# Varying an antibody Fv against a probable Fe(2+)-trafficking protein

The starting design is an antibody Fv, made of VH and VL domains, modelled against a probable Fe(2+)-trafficking protein from unclassified Gammaproteobacteria. All structures and binding effects described here are computed, not measured.

Target sequence: MTDKIFCKLLQEELPRLDAPPFPGAKGEEIFRHYSAKAWQQWQDLQTMLINEKHLNMMDKAHRRYLTEQRTQFFAGADVDQAEGYTAPEL

Starting design: VH: QVQLQQSGAEVKKPGESLKISCEASGYRFTRSNIGWVRQMPGKGLEWMGIIIPRINYIRYSPPFQGQVTITADRSITTAYLEWSSLKASDTAMYYCARKDTEGDILGYDPWGQGTLVTVSS VL: DIQMTQSPDSLAVSLGERATINCESSQTLSSTYDDKDYLAWYQQKPGQPPKLLISWASNRASGVPDRFSGSGSGTSFTLTISSLQAEDVAVYYCQQQLRVPYTFGQGTRLEIK

In silico complex, binder last:
């Protein structure tokens, strides 16, 4: 992917995602405003949250929790931090 | 509005450690990125790095990578710049500055008042 | 890295006259996606921290007098002071914020002739 986008989260021009990360308006919004690197930052945090809080992906409440955390991550609100997590430099 | 208060001037010797602070006041600390800028005596502005406190994401300008450490403590709305071992060439004015990630302003606004660091034998 | 070069390095202008400061970037500062120019201008008076003058190449920051204006796009930008006042004696910097590191120009010293 040669196209770049100004990433609202990381505040620099970076390579964009190849496609919306999931269907619907929220996936499209992420695709239009955030970089592949920002999405990877969220993916890393999500993995840490799942492991640290022992989340079960078959549990609707746990999926809702992660969706809320994703929304806060990209919307600039405070998010929960996994113990020991440090955002990777890429 | 947001204000940035920096710690006071420092006089140090080579090899000593130092951690200077930048305290933000206002309710938008977690919506702001904090940058650090060096100005050596009589010289221009040099961008050192930035931290996004709410996700603890840090980027450095290449000359400063591995030379300083940028951190933040969200509970007291404070960013830090730290040296483990100061050099005489670290003598400079150090500014912190806020980058709003939500509004339509590009650039740093406001700036802290600066912290003068003097490193001499 | 995007290099930022200002010209001239220093400038002397009579009170009430026009001052023009140029800034050139080594790469375009226009994002290909939103077509905005990621350039800011700052004023630094002696003994003070820098102050934001211009956002987005042409948008004056809050409280900045009308005599300050920014123009240009892509790789070439201009700061103009239409009628120089005594309090405008300062060093002026451009800065790009399109890509990390957010580089500054070397500065332009403005003095009263």
């Amino acid at each position: 992917m040669t196209d770049k986008i100004f990433c609202k989260l990381l505040q620099e021009e970076l390579p964009r995602l190849d496609a919306p990360p999931f269907p619907g308006a929220k996936g499209e919004e992420i695709f239009r405003h955030y970089s592949a690197k920002a999405w990877q930052q969220w993916q890393d945090l999500q993995t840490m949250l799942i492991n640290e809080k022992h989340l079960n992906m078959m549990d609707k409440a746990h999926r809702r929790y992660l969706t809320e955390q994703r929304t806060q991550f990209f919307a600039g609100a405070d998010v929960d931090q996994a113990e020991g997590y440090t955002a990777p430099e890429l | 509005q947001v204000q940035l208060q920096q710690s006071g001037a420092e006089v140090k010797k080579p090899g000593e450690s130092l951690k200077i602070s930048c305290e933000a006041s206002g309710y938008r600390f977690t919506r702001s990125n904090i940058g650090w800028v060096r100005q050596m005596p009589g010289k221009g502005l040099e961008w050192m790095g930035i931290i996004i406190p709410r996700i603890n994401y840090i980027r450095y300008s290449p000359p400063f990578q591995g030379q300083v450490t940028i951190t933040a403590d969200r509970s007291i709305t404070t960013a830090y710049l730290e040296w483990s071992s100061l050099k005489a060439s670290d003598t400079a004015m150090y500014y912190c500055a806020r980058k709003d990630t939500e509004g339509d302003i590009l650039g740093y606004d406001p700036w802290g008042q600066g912290t003068l660091v003097t490193v001499s034998s | 890295d995007i290099q930022m070069t200002q010209s001239p390095d220093s400038l002397a202008v009579s009170l009430g006259e026009r001052a023009t400061i140029n800034c050139e970037s080594s790469q375009t500062l226009s994002s290909t996606y939103d077509d905005k120019d990621y350039l800011a201008w700052y004023q630094q008076k002696p003994g003070q921290p820098p102050k934001l003058l211009i956002s987005w190449a042409s948008n004056r920051a809050s409280g900045v007098p009308d005599r300050f204006s920014g123009s240009g796009s892509g790789t070439s930008f201009t700061l103009t002071i239409s009628s120089l006042q005594a309090e405008d004696v300062a060093v002026y910097y451009c800065q790009q914020q399109l890509r990390v590191p957010y580089t500054f120009g070397q500065g332009t010293r403005l003095e009263i002739k």

Numbering is sequential along each chain and follows no antibody scheme. Binder residues carry VH or VL, and all others belong to the target.

The Fv sits across the target stretch from Leu9 to Glu13. CDR-H2 covers Leu9 and Leu10, forms a salt bridge with Glu12 and reaches the helical residues Lys37, Gln41 and Phe73. CDR-H3 rests against Gln11, CDR-L3 hydrogen-bonds along the strand from Gln11 to Glu13, and CDR-L1 lies on Ile5 and Phe6. Each variant is made from and compared with the working design, the best so far.

## 1. VH Ile55→Met / VL Ser30→Asn / VL Val100→Arg

VH Ile55 nestles against Leu9 and Phe73, while VL Ser30 has no lasting contact. VL Val100 touches Glu12 and hydrogen-bonds to it through its own backbone.

The variant is predicted to impair binding severely and is dropped. No reliable pose emerges. Long side chains may fit poorly where compact, branched ones sit, though no single replacement can be blamed.

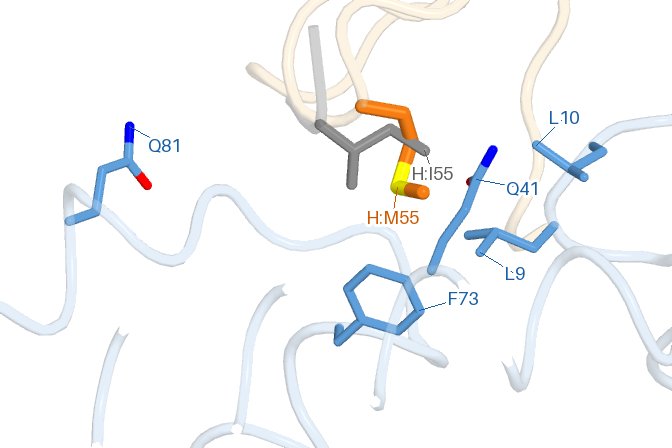
VH Ile55→Met near target Leu9, Leu10 and Phe73, with the old side chain gray, the new one orange and target residues blue. Only one of the repeated predictions is pictured each time, with dashes for its possible hydrogen bonds; the discussion ignores those that don't recur across predictions.

## 2. VH Lys99→Phe / VL Thr32→Val / VL Leu98→Val

VH Lys99 lies against Gln11, and VL Thr32 grazes Lys4 and Glu13. VL Leu98 rests on Glu13, with a hydrogen bond joining their backbones.

Together these replacements are predicted to be very harmful, and the binder's placement becomes uncertain. One possibility is that a rigid, nonpolar ring suits the polar Gln11 less well than flexible lysine does.

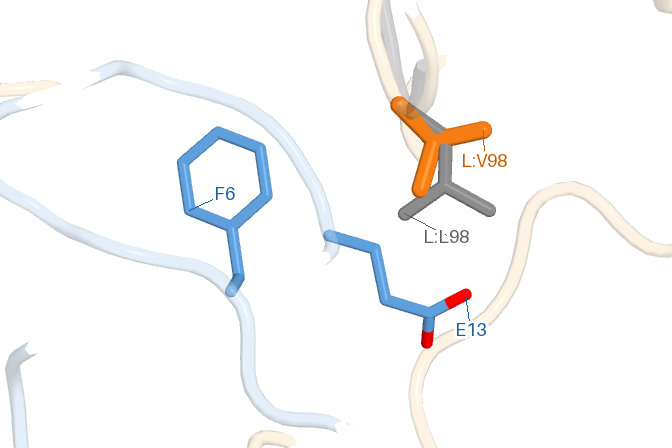
VL Leu98→Val beside target Phe6 and Glu13, overlaid on the working design's pose.

## 3. VH Tyr57→Phe / VH Thr101→Ile / VL Tyr38→Ile

VH Tyr57 spans Leu10, Lys37 and Gln41 and hydrogen-bonds to Lys37. VH Thr101 meets Gln11, and VL Tyr38 meets Phe6.

This combination is predicted to impair binding. VH Phe57 keeps Leu10 and Lys37 but loses Gln41 and, lacking a hydroxyl, the hydrogen bond. VH Ile101 only brushes Lys8, Gln11 and Gly76, while VL Ile38 still contacts Phe6. The thinner VH contacts may explain the decline.

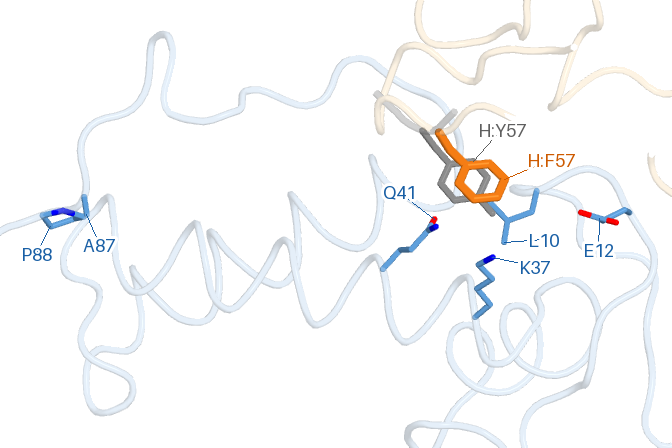
VH Tyr57→Phe among target Leu10, Glu12, Lys37 and Gln41.

## 4. VH Asn56→Val / VH Tyr57→Gln / VL Leu98→Lys

VH Asn56 has no regular partner, VH Tyr57 covers Leu10, Lys37 and Gln41, and VL Leu98 pairs with Glu13.

The changes are predicted to impair binding greatly. VH Val56 skims Gln81 and Ala87. VH Gln57 touches Ala87 and hydrogen-bonds to Gln41 and the Pro88 backbone. VL Lys98 keeps the Glu13 contacts and adds a salt bridge. Elsewhere, VH Arg54 settles against Leu9 and Phe73, and VH Glu102 pairs with Lys8. These gains apparently cannot make up for losing the ring over Leu10 and Lys37, a reminder that new contacts need not mean a better design.

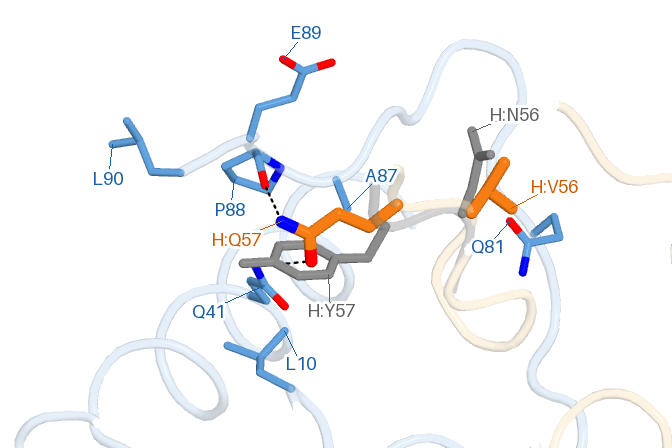
VH Asn56→Val / VH Tyr57→Gln near target Gln41, Gln81, Ala87 and Pro88.

## 5. VH Thr30→Ser / VH Tyr57→Val / VH Lys99→Leu

VH Thr30 makes no consistent contact, whereas VH Tyr57 lies across Leu10, Lys37 and Gln41, and VH Lys99 adjoins Gln11.

Predicted to be very harmful, this set yields no dependable pose. Valine probably lacks tyrosine's reach, and leucine offers Gln11 no polar group.

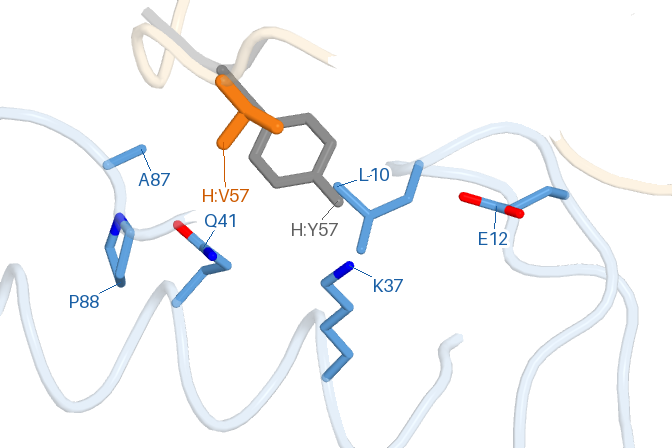
VH Tyr57→Val near target Leu10, Lys37 and Gln41, overlaid on the working design's pose.

## 6. VH Arg31→Tyr / VH Tyr57→Leu / VL Tyr102→Phe

VH Arg31 just reaches Gly76, and VH Tyr57 occupies its patch around Leu10. VL Tyr102 hydrogen-bonds to the Gln11 backbone.

The replacements are predicted to be harmful. VH Tyr31 rests on Gly76, VH Leu57 trades its patch for Ala87, and VL Phe102 contacts Glu12 in place of the Gln11 bond. VH Lys99 also loses its packing against Gln11. Uncovering Leu10 and Lys37 is a plausible cause, although the effects cannot be separated.

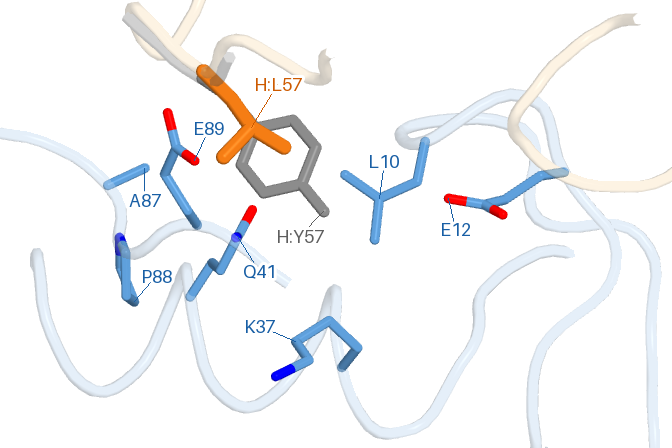
VH Tyr57→Leu with target Leu10, Lys37, Gln41 and Ala87.

## 7. VH Ile55→Tyr / VL Leu98→His

VH Ile55 contacts the hydrophobic Leu9 and Phe73, and VL Leu98 runs alongside Glu13.

This pair is predicted to impair binding sharply, leaving no trustworthy pose. Tyrosine may crowd a site that suits isoleucine, and histidine may pack less well than leucine.

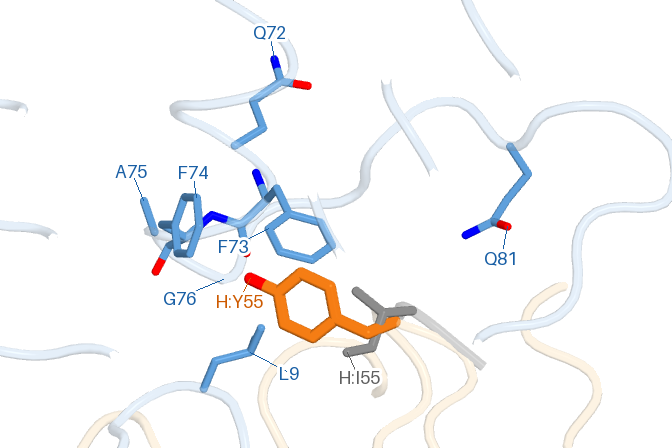
VH Ile55→Tyr beside target Leu9 and Phe73, overlaid on the working design's pose.

## 8. VH Tyr57→Met / VL Leu98→His / VL Arg99→Lys

VH Tyr57 engages Leu10, Lys37 and Gln41. Both VL residues hold Glu13, with VL Arg99 forming a salt bridge despite the nearby positive charge of Lys4.

The variant is predicted to be harmful, and the Fv adopts a different pose. VH Met57 lands on Asp44, Leu45 and Met48, the VL His98 backbone bonds to Lys53, and VL Lys99 has no stable partner. Disturbing two anchoring regions at once may cost the original arrangement.

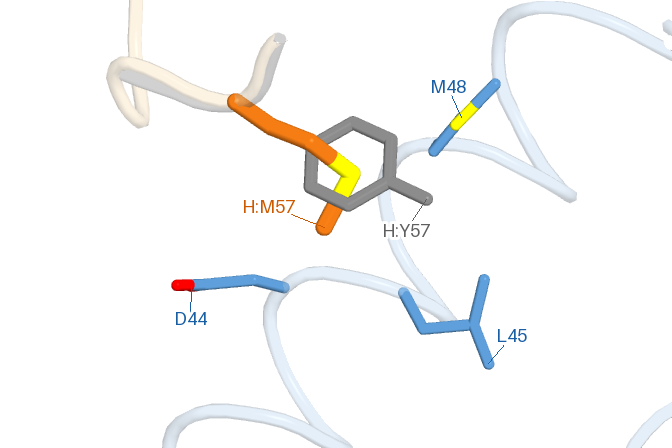
VH Tyr57→Met near target Asp44, Leu45 and Met48, with the old binder overlaid on the new pose.

## 9. VH Arg31→Gln / VH Asn33→Glu

These CDR-H1 residues make only glancing contacts, VH Arg31 with Gly76 and VH Asn33 with Gln11.

Changing both is predicted to impair binding severely, and no convincing pose remains. Such light contacts do not explain the loss, though the shift toward negative charge might be unfavorable near the target's acidic strand.

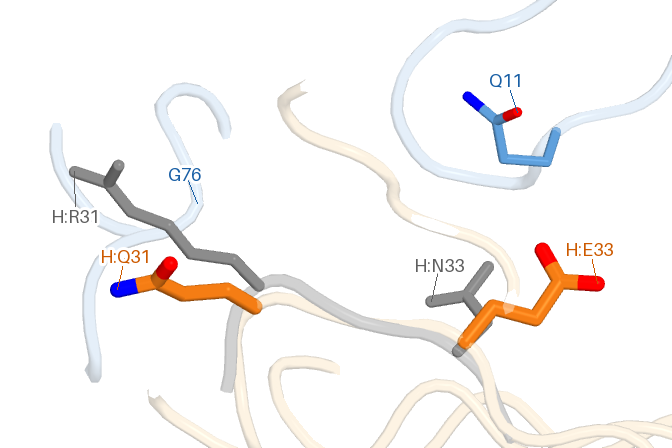
VH Arg31→Gln / VH Asn33→Glu near target Gln11 and Gly76, overlaid on the working design's pose.

## 10. VH Arg54→Lys / VH Asn56→Gly

VH Arg54 hydrogen-bonds to the Phe73 backbone, while VH Asn56 has no persistent contact.

The pair is predicted to be harmless but brings no clear gain, so the starting design remains the working design. VH Lys54 preserves the bond and also leans on Phe73, and VH Gly56 stays unengaged. Lysine seems an adequate substitute as a hydrogen-bond donor.

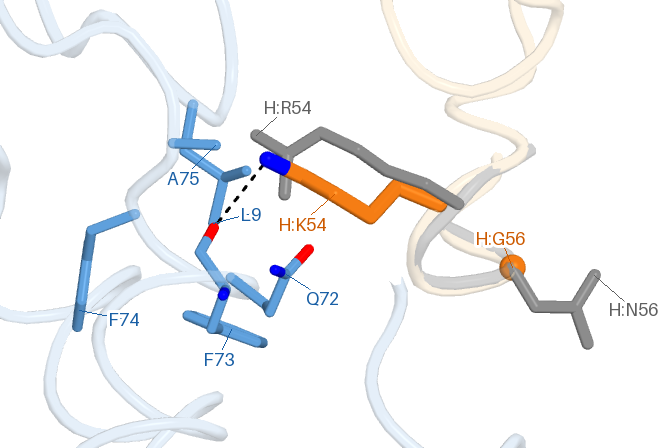
VH Arg54→Lys / VH Asn56→Gly near target Leu9 and Phe73, with the old binder overlaid on the new pose.

## 11. VH Arg59→Ser / VL Tyr38→Asp / VL Tyr102→Phe

VH Arg59 forms a salt bridge with Glu12, close to the like-charged Lys37. VL Tyr38 lies on Phe6, and VL Tyr102 bonds to the Gln11 backbone.

This trio is predicted to be very harmful, and the complex cannot be placed reliably. Losing the salt bridge and putting a carboxylate beside the hydrophobic Phe6 are likely liabilities.

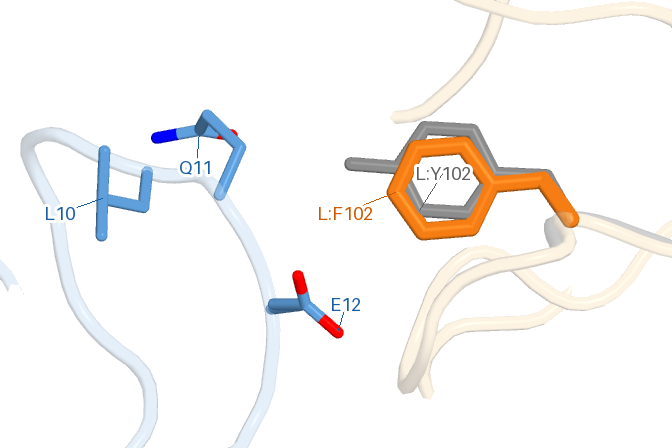
VL Tyr102→Phe beside target Leu10, Gln11 and Glu12, overlaid on the working design's pose.

## 12. VH Arg59→Tyr / VL Tyr33→Phe

VH Arg59 pairs with Glu12, and VL Tyr33 covers Ile5.

The two replacements are predicted to impair binding greatly. With no dependable pose, the cause is uncertain. Tyrosine cannot balance the charge of Glu12, and the hydroxyl lost from VL Tyr33 may matter too.

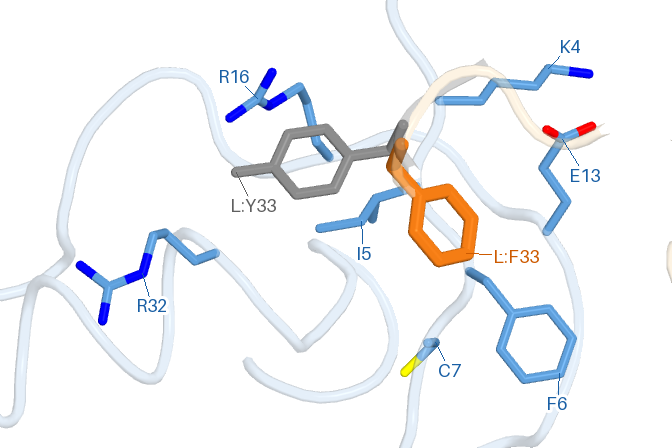
VL Tyr33→Phe near target Ile5, Arg16 and Arg32, overlaid on the working design's pose.

## 13. VH Arg59→Lys / VL Val100→Ser

Both residues hold Glu12, VH Arg59 by charge and VL Val100 by packing and a backbone hydrogen bond.

The variant is predicted to be harmful. VH Lys59 retains the salt bridge, and VL Ser100 keeps the backbone bond while exchanging packing for another hydrogen bond. VL Tyr102 gains contact with Glu12, VH Lys99 stops packing against Gln11, and VL Arg99 no longer sits near Lys4. Lost packing may outweigh the added polar bond.

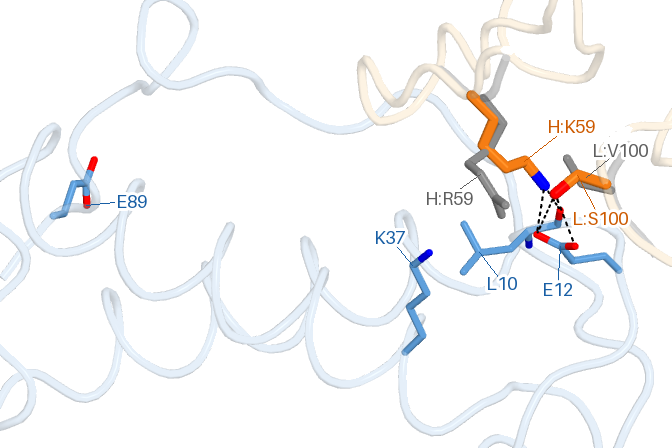
VH Arg59→Lys / VL Val100→Ser around target Glu12 and Lys37.

## 14. VH Ile52→Tyr / VL Thr32→Tyr / VL Asp34→Leu

VH Ile52 presses against Leu10, VL Thr32 lightly meets Lys4 and Glu13, and VL Asp34 lacks a steady partner.

These changes are predicted to be very harmful and give no settled pose. A bulky ring may not fit against Leu10, although the CDR-L1 replacements could also contribute.

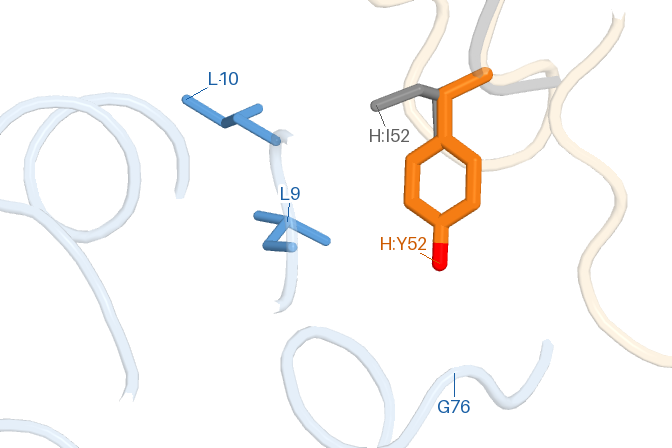
VH Ile52→Tyr near target Leu9, Leu10 and Gly76, overlaid on the working design's pose.

## 15. VH Tyr57→Thr / VH Arg59→Leu

VH Tyr57 bridges Leu10, Lys37 and Gln41, while nearby VH Arg59 pairs with Glu12.

Replacing both is predicted to impair binding severely, and the pose is unresolved. CDR-H2 probably suffers from losing its broad aromatic surface and its salt bridge together.

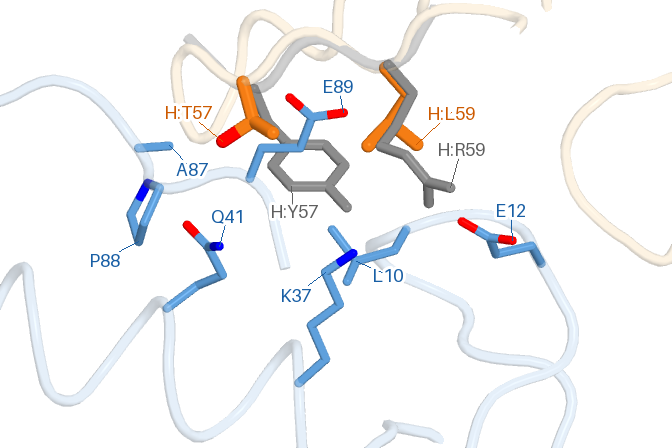
VH Tyr57→Thr / VH Arg59→Leu near target Leu10, Glu12 and Lys37, overlaid on the working design's pose.

## 16. VH Tyr57→Arg / VL Leu98→Arg / VL Tyr102→Trp

VH Tyr57 rests on Leu10, Lys37 and Gln41. VL Leu98 and VL Tyr102 bond to the backbone at Glu13 and Gln11, respectively.

The combination is predicted to be very harmful, with no reliable placement. VH Arg57 might repel Lys37, and tryptophan may be too large beside the strand.

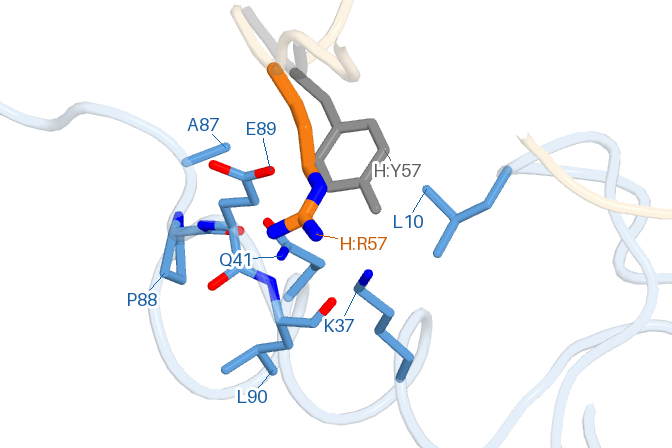
VH Tyr57→Arg near target Leu10, Lys37 and Gln41, overlaid on the working design's pose.

## 17. VL Tyr38→Phe / VL Tyr102→Phe

VL Tyr38 sits against Phe6, and VL Tyr102 hydrogen-bonds to the Gln11 backbone.

Removing both hydroxyls is predicted to improve binding, and this variant becomes the working design. VL Phe38 keeps Phe6, while VL Phe102 gives up the bond and lies against Glu12. New hydrogen bonds link VH Tyr57 to Glu12 and VL Tyr33 to Asp3 and Arg16. VH Lys99 loses its Gln11 packing, and VL Val100 its backbone bond to Glu12.

Plain rings may let the surrounding loops settle more favorably, but neither replacement earns the credit alone. VL Tyr102→Phe also occurs in variants 6 and 11, which suggests that its companions drive those losses.

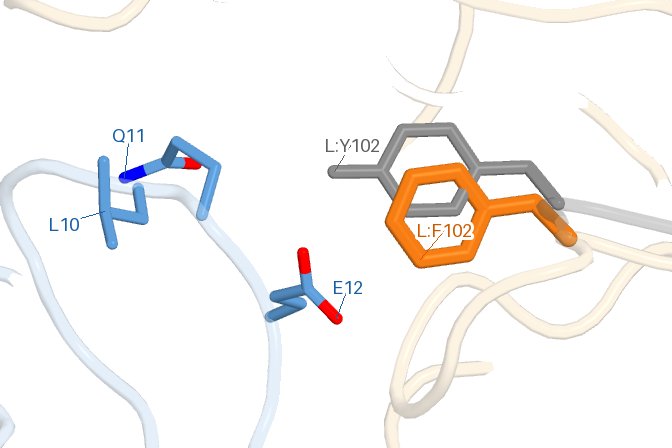
VL Tyr102→Phe alongside target Leu10, Gln11 and Glu12.

## 18. VH Asn33→Pro / VH Thr101→Val / VL Thr32→Leu

VH Asn33 grazes Gln11, VH Thr101 rests against it, and VL Thr32 skims Lys4 and Glu13.

These replacements are predicted to be helpful and join the working design. VH Pro33 and VH Val101 preserve the respective Gln11 contacts, while VL Leu32 lies against Thr2 and Ile5. VH Ile52 gains Gln11, VL Ser31 bonds to the Phe6 backbone, and VL Tyr33 meets Arg32. VH Ile55 loses Phe73, and the hydrogen bonds from VH Tyr57 to Lys37 and VL Tyr33 to Asp3 disappear. Fuller hydrophobic coverage near Ile5 is a plausible reason, though proline may also stiffen CDR-H1.

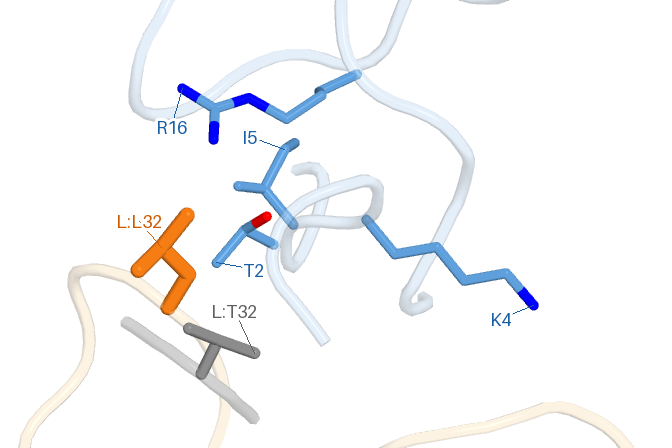
VL Thr32→Leu near target Thr2, Lys4, Ile5 and Arg16.

## What the predictions favor

Variant 18 is the best overall, with a confidently modelled interface, and is predicted to improve binding greatly over the start. It carries VH Asn33→Pro / VH Thr101→Val / VL Thr32→Leu / VL Tyr38→Phe / VL Tyr102→Phe.

Final design: VH: QVQLQQSGAEVKKPGESLKISCEASGYRFTRSPIGWVRQMPGKGLEWMGIIIPRINYIRYSPPFQGQVTITADRSITTAYLEWSSLKASDTAMYYCARKDVEGDILGYDPWGQGTLVTVSS VL: DIQMTQSPDSLAVSLGERATINCESSQTLSSLYDDKDFLAWYQQKPGQPPKLLISWASNRASGVPDRFSGSGSGTSFTLTISSLQAEDVAVYYCQQQLRVPFTFGQGTRLEIK

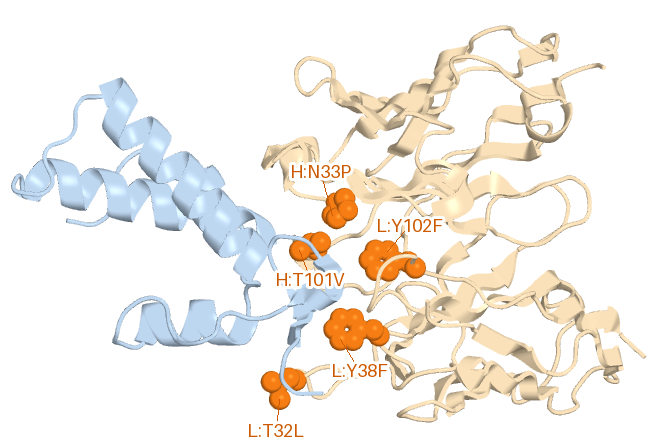
The whole final complex, with the target pale blue, the binder pale orange and side chains that differ from the start as orange spheres.

The predictions favor compact hydrophobic residues over the target's Leu9 and Leu10, supplied by VH Ile55 and VH Ile52. Beside them, VH Tyr57 covers Leu10 and Lys37 and hydrogen-bonds to Glu12. Every variant replacing this tyrosine fares worse, though always with other changes present. VH position 54 accepts arginine or lysine as a donor to the Phe73 backbone.

Along the target strand, they favor positive charge supported by packing. VH Arg59 and VL Arg99 pair with Glu12 and Glu13, flanked by VL Val100, VL Phe102 and VL Leu98, whose backbone bonds to that of Glu13. Gln11 receives a hydrogen bond from VH Lys99 and packing from VH Val101. Around Ile5 and Phe6, the preference is for nonpolar or aromatic surfaces from VL Leu32, VL Tyr33 and VL Phe38, with VL Ser31 hydrogen-bonding to the Phe6 backbone and Glu13.

As far as combined replacements can show, the predictions argue against bulky rings at VH positions 52 and 55, acidic residues at VH position 33 or VL position 38, and giving up VH Tyr57, VH Arg59, VH Lys99 or VL Leu98. They favor keeping that core and making modest, more hydrophobic replacements around it.